The target is a DUF427 domain-containing protein from Sciscionella, or possibly one domain of it: MTIARLNGEVLAESSETLVLDGKHYFPRRSVRSGYFRPVRSDENGASHYAVTIDGNTTECAELYGKVPDPRLADHVLFSGPVEIED

The starting binder is a nanobody, numbered sequentially along its chain: DVQLVESGGGLVHPGGSLRLSCAASGRNPFRLSMGWFRQAPGKDREFVAAINAVDGSTYYADSVQGRFTISRDNDKNSVYLQMNSLKPEDTAVYYCAASEDPKTRLRPEDVDYWGRGTQVTVSS

Computed backbone of the complex, before any changes:
Amino acid sequence: MTIARLNGEVLAESSETLVLDGKHYFPRRSVRSGYFRPVRSDENGASHYAVTIDGNTTECAELYGKVPDPRLADHVLFSGPVEIED
Amino acid sequence: DVQLVESGGGLVHPGGSLRLSCAASGRNPFRLSMGWFRQAPGKDREFVAAINAVDGSTYYADSVQGRFTISRDNDKNSVYLQMNSLKPEDTAVYYCAASEDPKTRLRPEDVDYWGRGTQVTVSS
């Protein structure tokens, strides 16, 4: 069971993360908490999202759409201050 | 996982107004691009209006520009369509639509979720 946590709040919890190069990619449907607003897209099909906690906006997630590796489709990679607990 | 529920349809005289609402139920913490399509009897489903997830930009079909206003909640996936100066030609089933693509202008091929529809009838 892998958990993504930010400031004590569990953002996602899954036993089905995809692990590539030491990074955990969470199924989108396993994201349970937060309200993620999109801030930008990149050339590779990922959309970058931020959350606001206590007035502070933190860019902390990449949602993968259609990408060359179909395993990553519909998966989220957390970043920045998000902690991954295995 | 996401279910869209429309409300606010009904019967109104020409020149009247209606306000449609659509709420996404279920767990989806990601802001969606949302909008409205409509389908009159014997015609294809056509785009009405959309609001972009990133910057809140709004888009309208030419036939409704200036009469309809789309808006959304800031902190949940809900969208509204204020329809003013209604005409008989606006009679249709109105469908809420949503996409996980935050950049889309809500083309039909980009829609991930459709609502069940709500009837709007403009009749004298």

All structures and binding effects here are predictions from computer-built interfaces, not measurements.

## Design 1: CDR3

What's the verdict on P102L+Y113D? The binder's P102 rests against the target's P38, while Y113 only grazes the target's R28. Unfavourable, with weaker predicted binding. The variant can't be placed reliably on the target. Losing proline's rigid ring may loosen CDR3, but either substitution could be responsible.

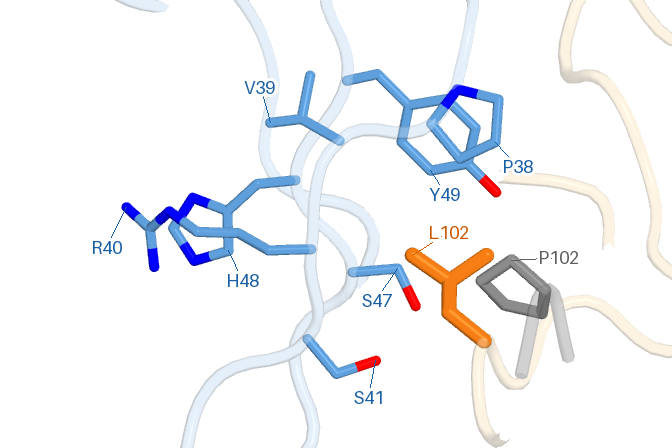
P102L near the target's P38, S41 and Y49, with the old side chain gray, the new one orange and target residues blue. The close-ups each come from a single predicted structure, whose polar contacts are dashed; only those that persist from model to model count as bonds in the text.

## Design 2: Positions 28, 30 and 102

How is binding affected by N28Q+F30L+P102N? The binder's N28 brushes the target's R28, F30 nestles among the target's R28, V31, F36, Y49 and V76, and P102 meets P38. Very negatively, the prediction says, and no convincing complex forms. Leucine may be too small to fill the largely hydrophobic pocket around F30, though it isn't tested alone.

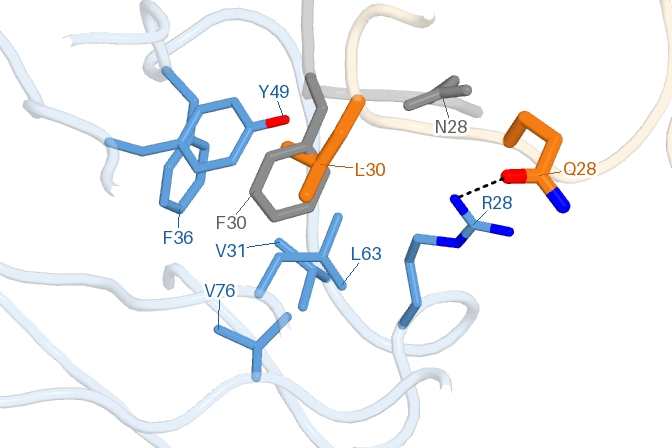
F30L and N28Q beside the target's R28, V31, F36 and Y49.

## Design 3: Both prolines and F30

Is binding preserved with P29A+F30L+P102R? The binder's P29 lies against the target's V31 and F36, and hydrogen-bonds to F36 backbone to backbone. F30 fills its pocket, and P102 touches the target's P38. No, predicted binding is sharply reduced, with no dependable pose. Shrinking two adjacent CDR1 side chains plausibly removes too much nonpolar contact.

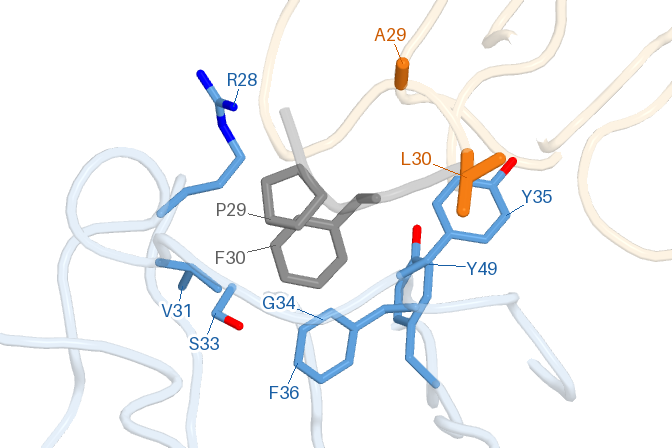
F30L and P29A, overlaid on the incumbent's pose, near the target's V31, F36 and Y49.

## Design 4: The CDR1 arginines and A53

Does R27D+R31G+A53I leave binding intact? The binder's R27 sits near a like charge, the target's R32, and A53 touches the target's P38. The binder's R31 lies along the target's Y35, R37 and P38, hydrogen-bonding to Y35 and, backbone to backbone, to F36.

No, it severely impairs predicted binding, leaving the pose uncertain. Removing positive charges near target arginines looks sensible, but glycine also gives up all of R31's side-chain contact, which may matter more.

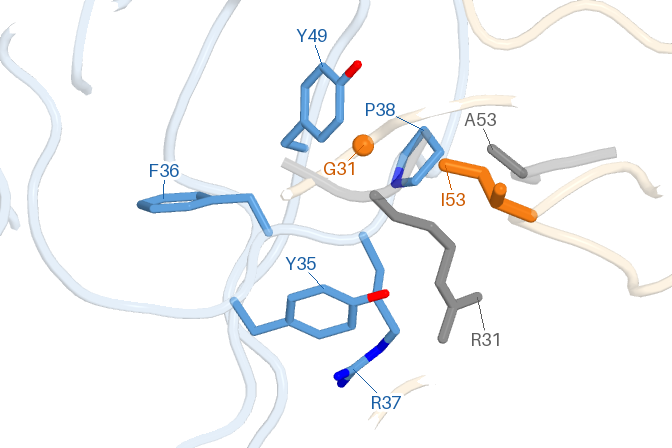
R31G and A53I, overlaid on the incumbent's pose, near the target's Y35, R37 and P38.

## Design 5: All three loops

Is F30D+V54F+P102Q a gain or a loss? The binder's F30 occupies the pocket, while V54 and P102 both touch the target's P38. Seemingly a large loss in predicted binding, with no trustworthy pose. Aspartate is the natural suspect, since burying a charge among nonpolar groups is costly.

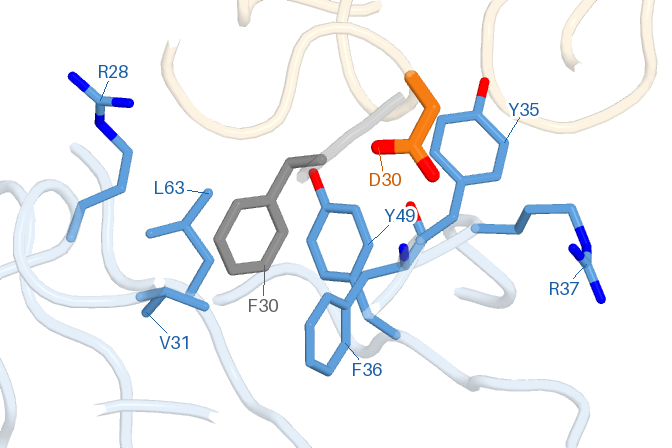
F30D, overlaid on the incumbent's pose, among the target's V31, F36 and Y49.

## Design 6: Positions 29, 53 and 103

What's the verdict on P29A+A53M+K103T? The binder's P29 contacts the target's V31 and F36, A53 its P38, and K103 its S41. Strongly unfavourable: predicted binding is much weaker and the placement unclear. Alanine may offer too little surface at 29, or methionine may crowd P38.

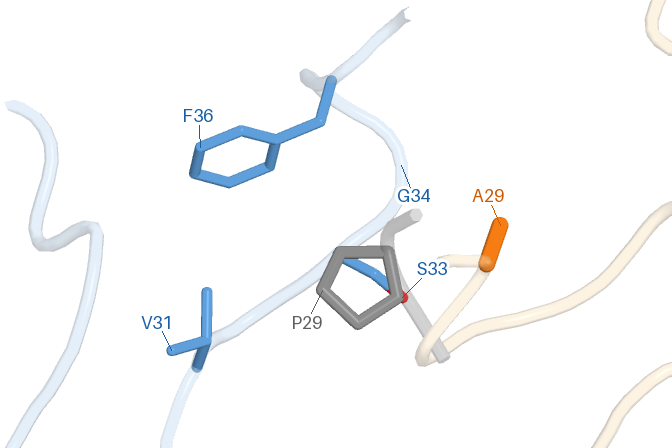
P29A beside the target's V31, G34 and F36.

## Design 7: Positions 29 and 53

How is binding affected by P29I+A53G? The binder's P29 leans on the target's V31 and F36, and A53 on its P38. Very negatively, in the model, which finds no reliable pose. Isoleucine is nonpolar like proline, but its branch near the backbone may fit poorly. The glycine could also contribute.

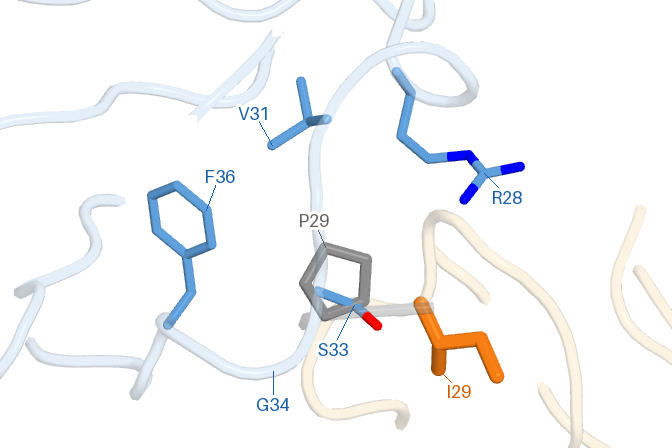
P29I beside the target's V31, S33 and F36.

## Design 8: Neighbours in CDR1

Is binding preserved with P29T+F30E? Both original residues touch the target's V31 and F36, with F30 also reaching Y49 and V76. No, predicted binding falls steeply, and the complex is poorly defined. Like aspartate, glutamate probably suits the hydrophobic pocket badly, although threonine may share the blame.

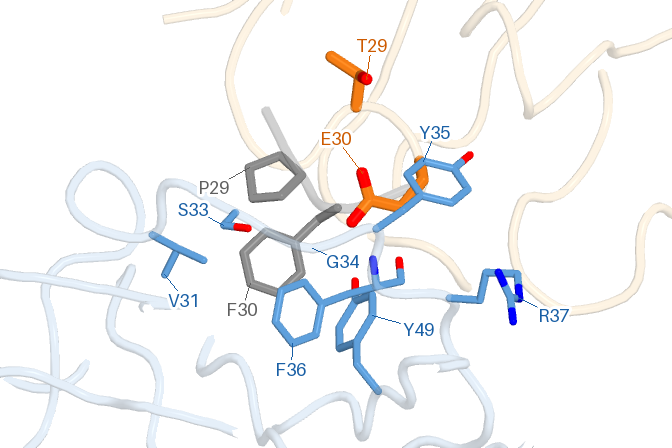
F30E and P29T, overlaid on the incumbent's pose, near the target's V31, F36 and Y49.

## Design 9: Three amides

Does N28Q+P29Q+K103N leave binding intact? The binder's N28 skims the target's R28, P29 contacts its V31 and F36, and K103 touches its S41. Yes, and it greatly improves predicted binding. This design becomes the incumbent, carrying all three substitutions forward.

The binder's Q28 now rests against R28. Q29 keeps proline's contacts, extends to the target's R32 and S33, and hydrogen-bonds to the backbone of G34. N103 has no steady contact, while the framework's N77 gains one with the target's Y35. Glutamine's reach and polar tip at 29 offer a likely explanation, though its share isn't isolated.

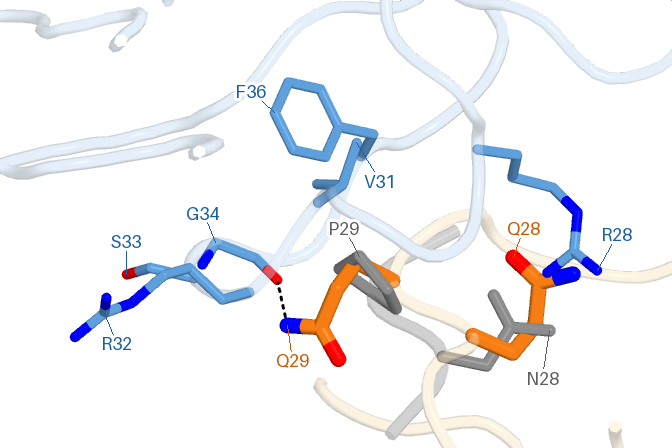
P29Q and N28Q beside the target's R28, V31, G34 and F36.

## Design 10: Positions 27 and 54

Is R27Q+V54Y a gain or a loss? In the incumbent, R27 only brushes the target's R28, R29 and V31, and V54 touches its P38. Seemingly neither: predicted binding is a wash, and the incumbent stays.

The binder's Q27 contacts the target's R29 and R32 and makes a backbone hydrogen bond to R28. Y54 keeps P38 and reaches the target's V39, hydrogen-bonding to its backbone. These added contacts don't explain the unchanged result.

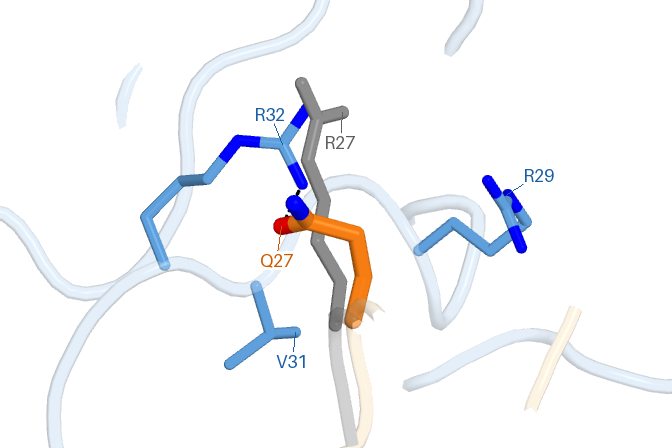
R27Q near the target's R29, V31 and R32.

## Design 11: Either side of F30

What's the verdict on Q29G+R31I? The binder's Q29 spans the target's V31 to F36, and R31 runs along Y35, R37 and P38. Both hydrogen-bond to F36's backbone. Very unfavourable, with far weaker predicted binding and no settled pose. Backbone bonds remain possible in principle, but the long side chains may be what holds them in register.

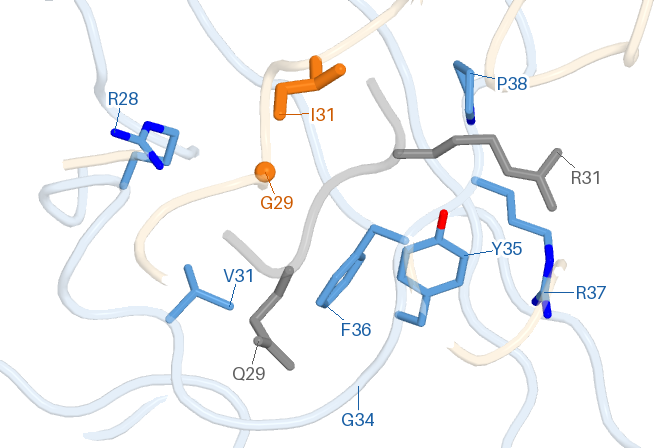
Q29G and R31I, overlaid on the incumbent's pose, near the target's G34, Y35, F36 and R37.

## Design 12: Positions 102 and 112

How is binding affected by P102Q+D112G? The binder's P102 touches the target's P38 and S47, and D112 forms a salt bridge with the target's K66. Negatively, by a wide predicted margin.

Q102 keeps P38 and hydrogen-bonds to the target's Y49, but G112 makes no steady contact. The binder also loses Q29's bond to the target's G34 and the hold of K76 and N77 on its Y35. Losing the salt bridge or the proline may shift the whole binder.

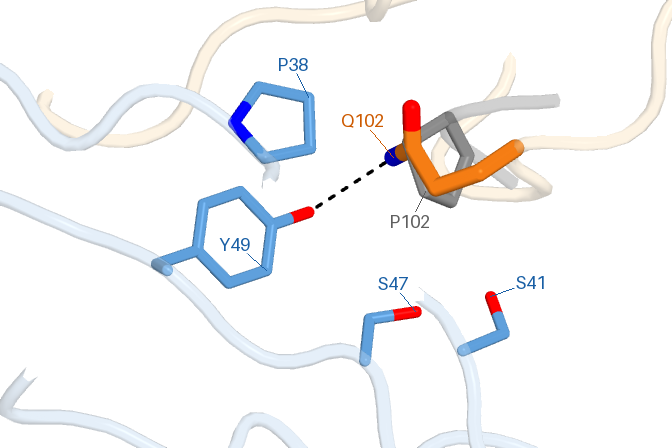
P102Q near the target's P38, S47 and Y49.

## Design 13: Two acids and an alanine

Is binding preserved with A53G+E100R+D112F? The binder's A53 touches the target's P38, E100 pairs with its R28 while sitting near its like-charged D74, and D112 pairs with its K66. No, predicted binding is much reduced.

G53 scarcely reaches P38, R100 lies against the target's G65 and D74, and F112 has no steady partner. CDR1 gains some contacts, but Q29 stops resting against the target's F36, and hydrogen bonds to its Y35 vanish. Giving up both salt bridges probably outweighs relieving the repulsion.

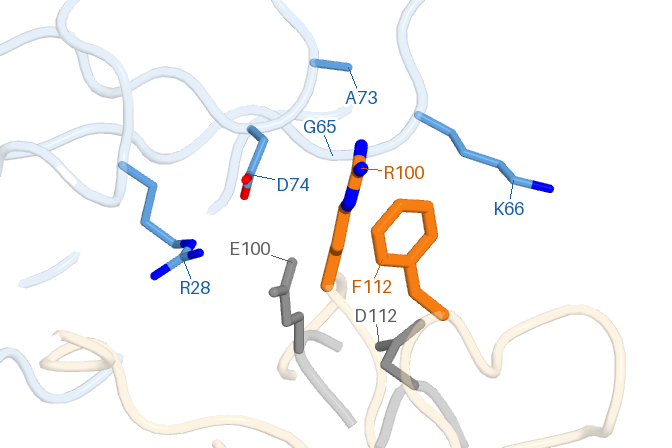
E100R and D112F near the target's R28, K66 and D74.

## Design 14: Positions 28 and 33

Does Q28Y+S33A leave binding intact? The binder's Q28 rests against the target's R28, and the binder's S33 has no steady contact. Yes, and it improves predicted binding. Both substitutions join the new incumbent.

Y28 also lies against R28, and A33 still lacks a partner. An aromatic ring may suit arginine's flat, charged end, or alanine may help the binder internally. The contacts don't settle it, especially as some disappear: Q29's with the target's R32, R31's hydrogen bond to Y35, and E100's salt bridge with R28.

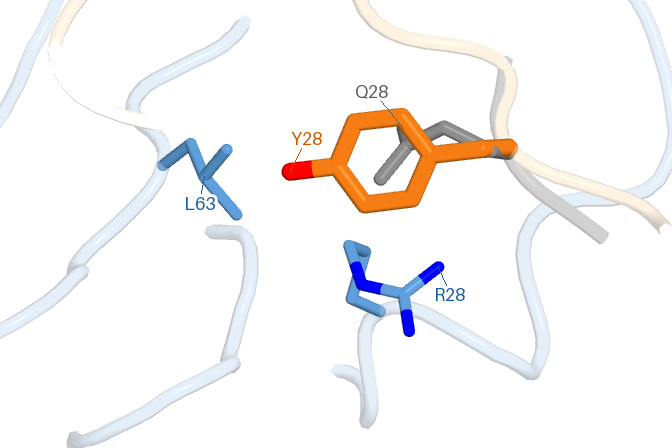
Q28Y near the target's R28 and L63.

## Design 15: Positions 31 and 112

Is R31L+D112E a gain or a loss? The binder's R31 lines the target's Y35, R37 and P38, and D112 pairs with its K66. Seemingly a heavy loss in predicted binding, with no credible pose. Glutamate keeps the charge, so suspicion leans toward leucine's shorter reach, although a longer acid could also misalign the salt bridge.

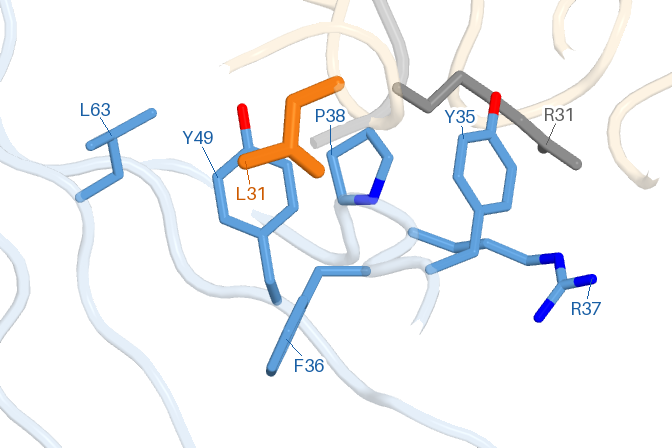
R31L, overlaid on the incumbent's pose, beside the target's Y35, R37 and P38.

## Design 16: Positions 30, 54 and 112

What's the verdict on F30S+V54W+D112E? The binder's F30 fills the target pocket, here including L63, while V54 touches the target's P38 and D112 its K66. Highly unfavourable, with much weaker predicted binding and an unresolved placement. Serine would leave the pocket largely empty, the likeliest cause among the three.

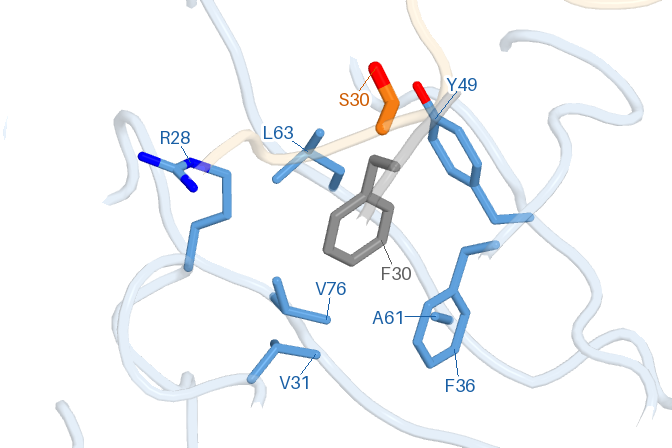
F30S, overlaid on the incumbent's pose, among the target's F36, Y49, L63 and V76.

## Design 17: Positions 29, 32 and 104

How is binding affected by Q29G+L32F+T104N? The binder's Q29 contacts the target's V31, G34 and F36, whereas L32 and T104 make no steady contact. Very negatively, according to the prediction, and no firm pose emerges. Glycine removes the side chain at 29 and may loosen CDR1, though the other substitutions could disturb the loops too.

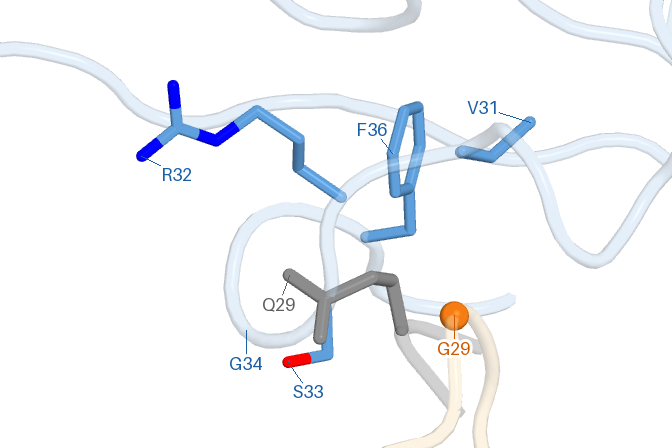
Q29G beside the target's V31, G34 and F36.

## Design 18: Positions 27 and 31

Is binding preserved with R27V+R31M? The binder's R27 is near the target's R32, and R31 follows its Y35, R37 and P38. No, predicted binding drops a long way, and the pose is in doubt. Methionine is long and flexible, so length alone may not replace arginine at 31. Valine's part is unknown.

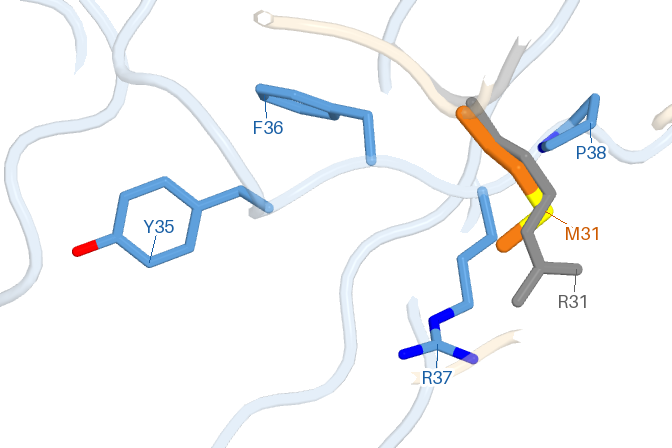
R31M beside the target's Y35, F36, R37 and P38.

## Design 19: Positions 31 and 102

Does R31W+P102S leave binding intact? The binder's R31 lies along the target's Y35, R37 and P38, and P102 touches its P38 and S47. No, it badly impairs predicted binding, with no reliable placement. Rigid tryptophan may not follow arginine's path, and serine gives up proline's ring.

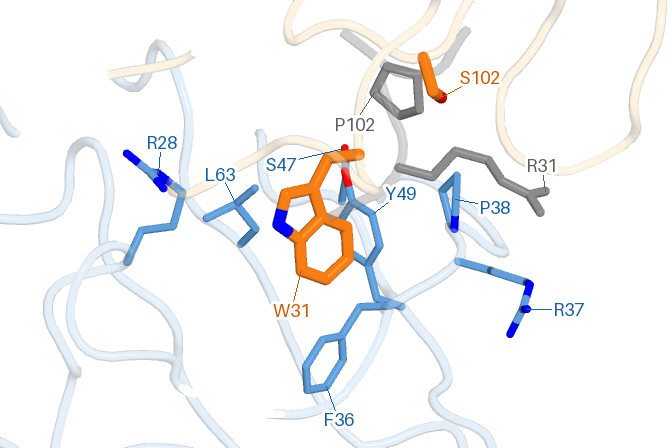
R31W and P102S, overlaid on the incumbent's pose, near the target's R37, P38 and S47.

## What this target wants

The best binder is design 14, which differs from the start by N28Y+P29Q+S33A+K103N. Its modelled interface is confident, and its predicted binding is far better than the start's.

Its sequence is: DVQLVESGGGLVHPGGSLRLSCAASGRYQFRLAMGWFRQAPGKDREFVAAINAVDGSTYYADSVQGRFTISRDNDKNSVYLQMNSLKPEDTAVYYCAASEDPNTRLRPEDVDYWGRGTQVTVSS

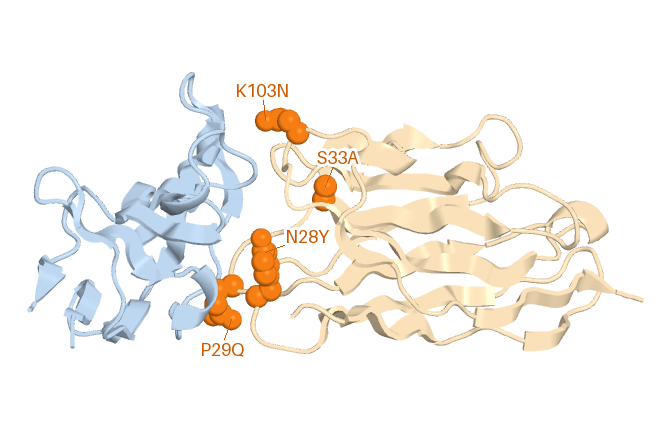
The final complex, with the target pale blue, the binder pale orange and side chains that differ from the start as orange spheres.

The predictions favor an interface centred on CDR1, though every substitution was tested alongside others. They favor tyrosine at 28 against the target's R28, glutamine at 29 bonding to the target's G34 backbone, and phenylalanine at 30 in the pocket lined by V31, F36, Y49, L63 and V76. At 31 they favor arginine, despite the target's nearby R37.

Around that core, the modelled binder keeps P102 against the target's P38 and S47, and D112 paired with its K66. The framework helps too: D1 pairs with the target's R28 and R29, D75 pairs with its R37, and K76 and N77 hydrogen-bond to its Y35. Positions 27 and 54 look more forgiving, accepting glutamine and tyrosine together.

The predictions argue against smaller or acidic side chains at 30, small or beta-branched replacements at 29, and glycine or hydrophobic residues at 31. They also favor leaving P102 and D112 alone, since every design that replaces either is predicted to bind less well.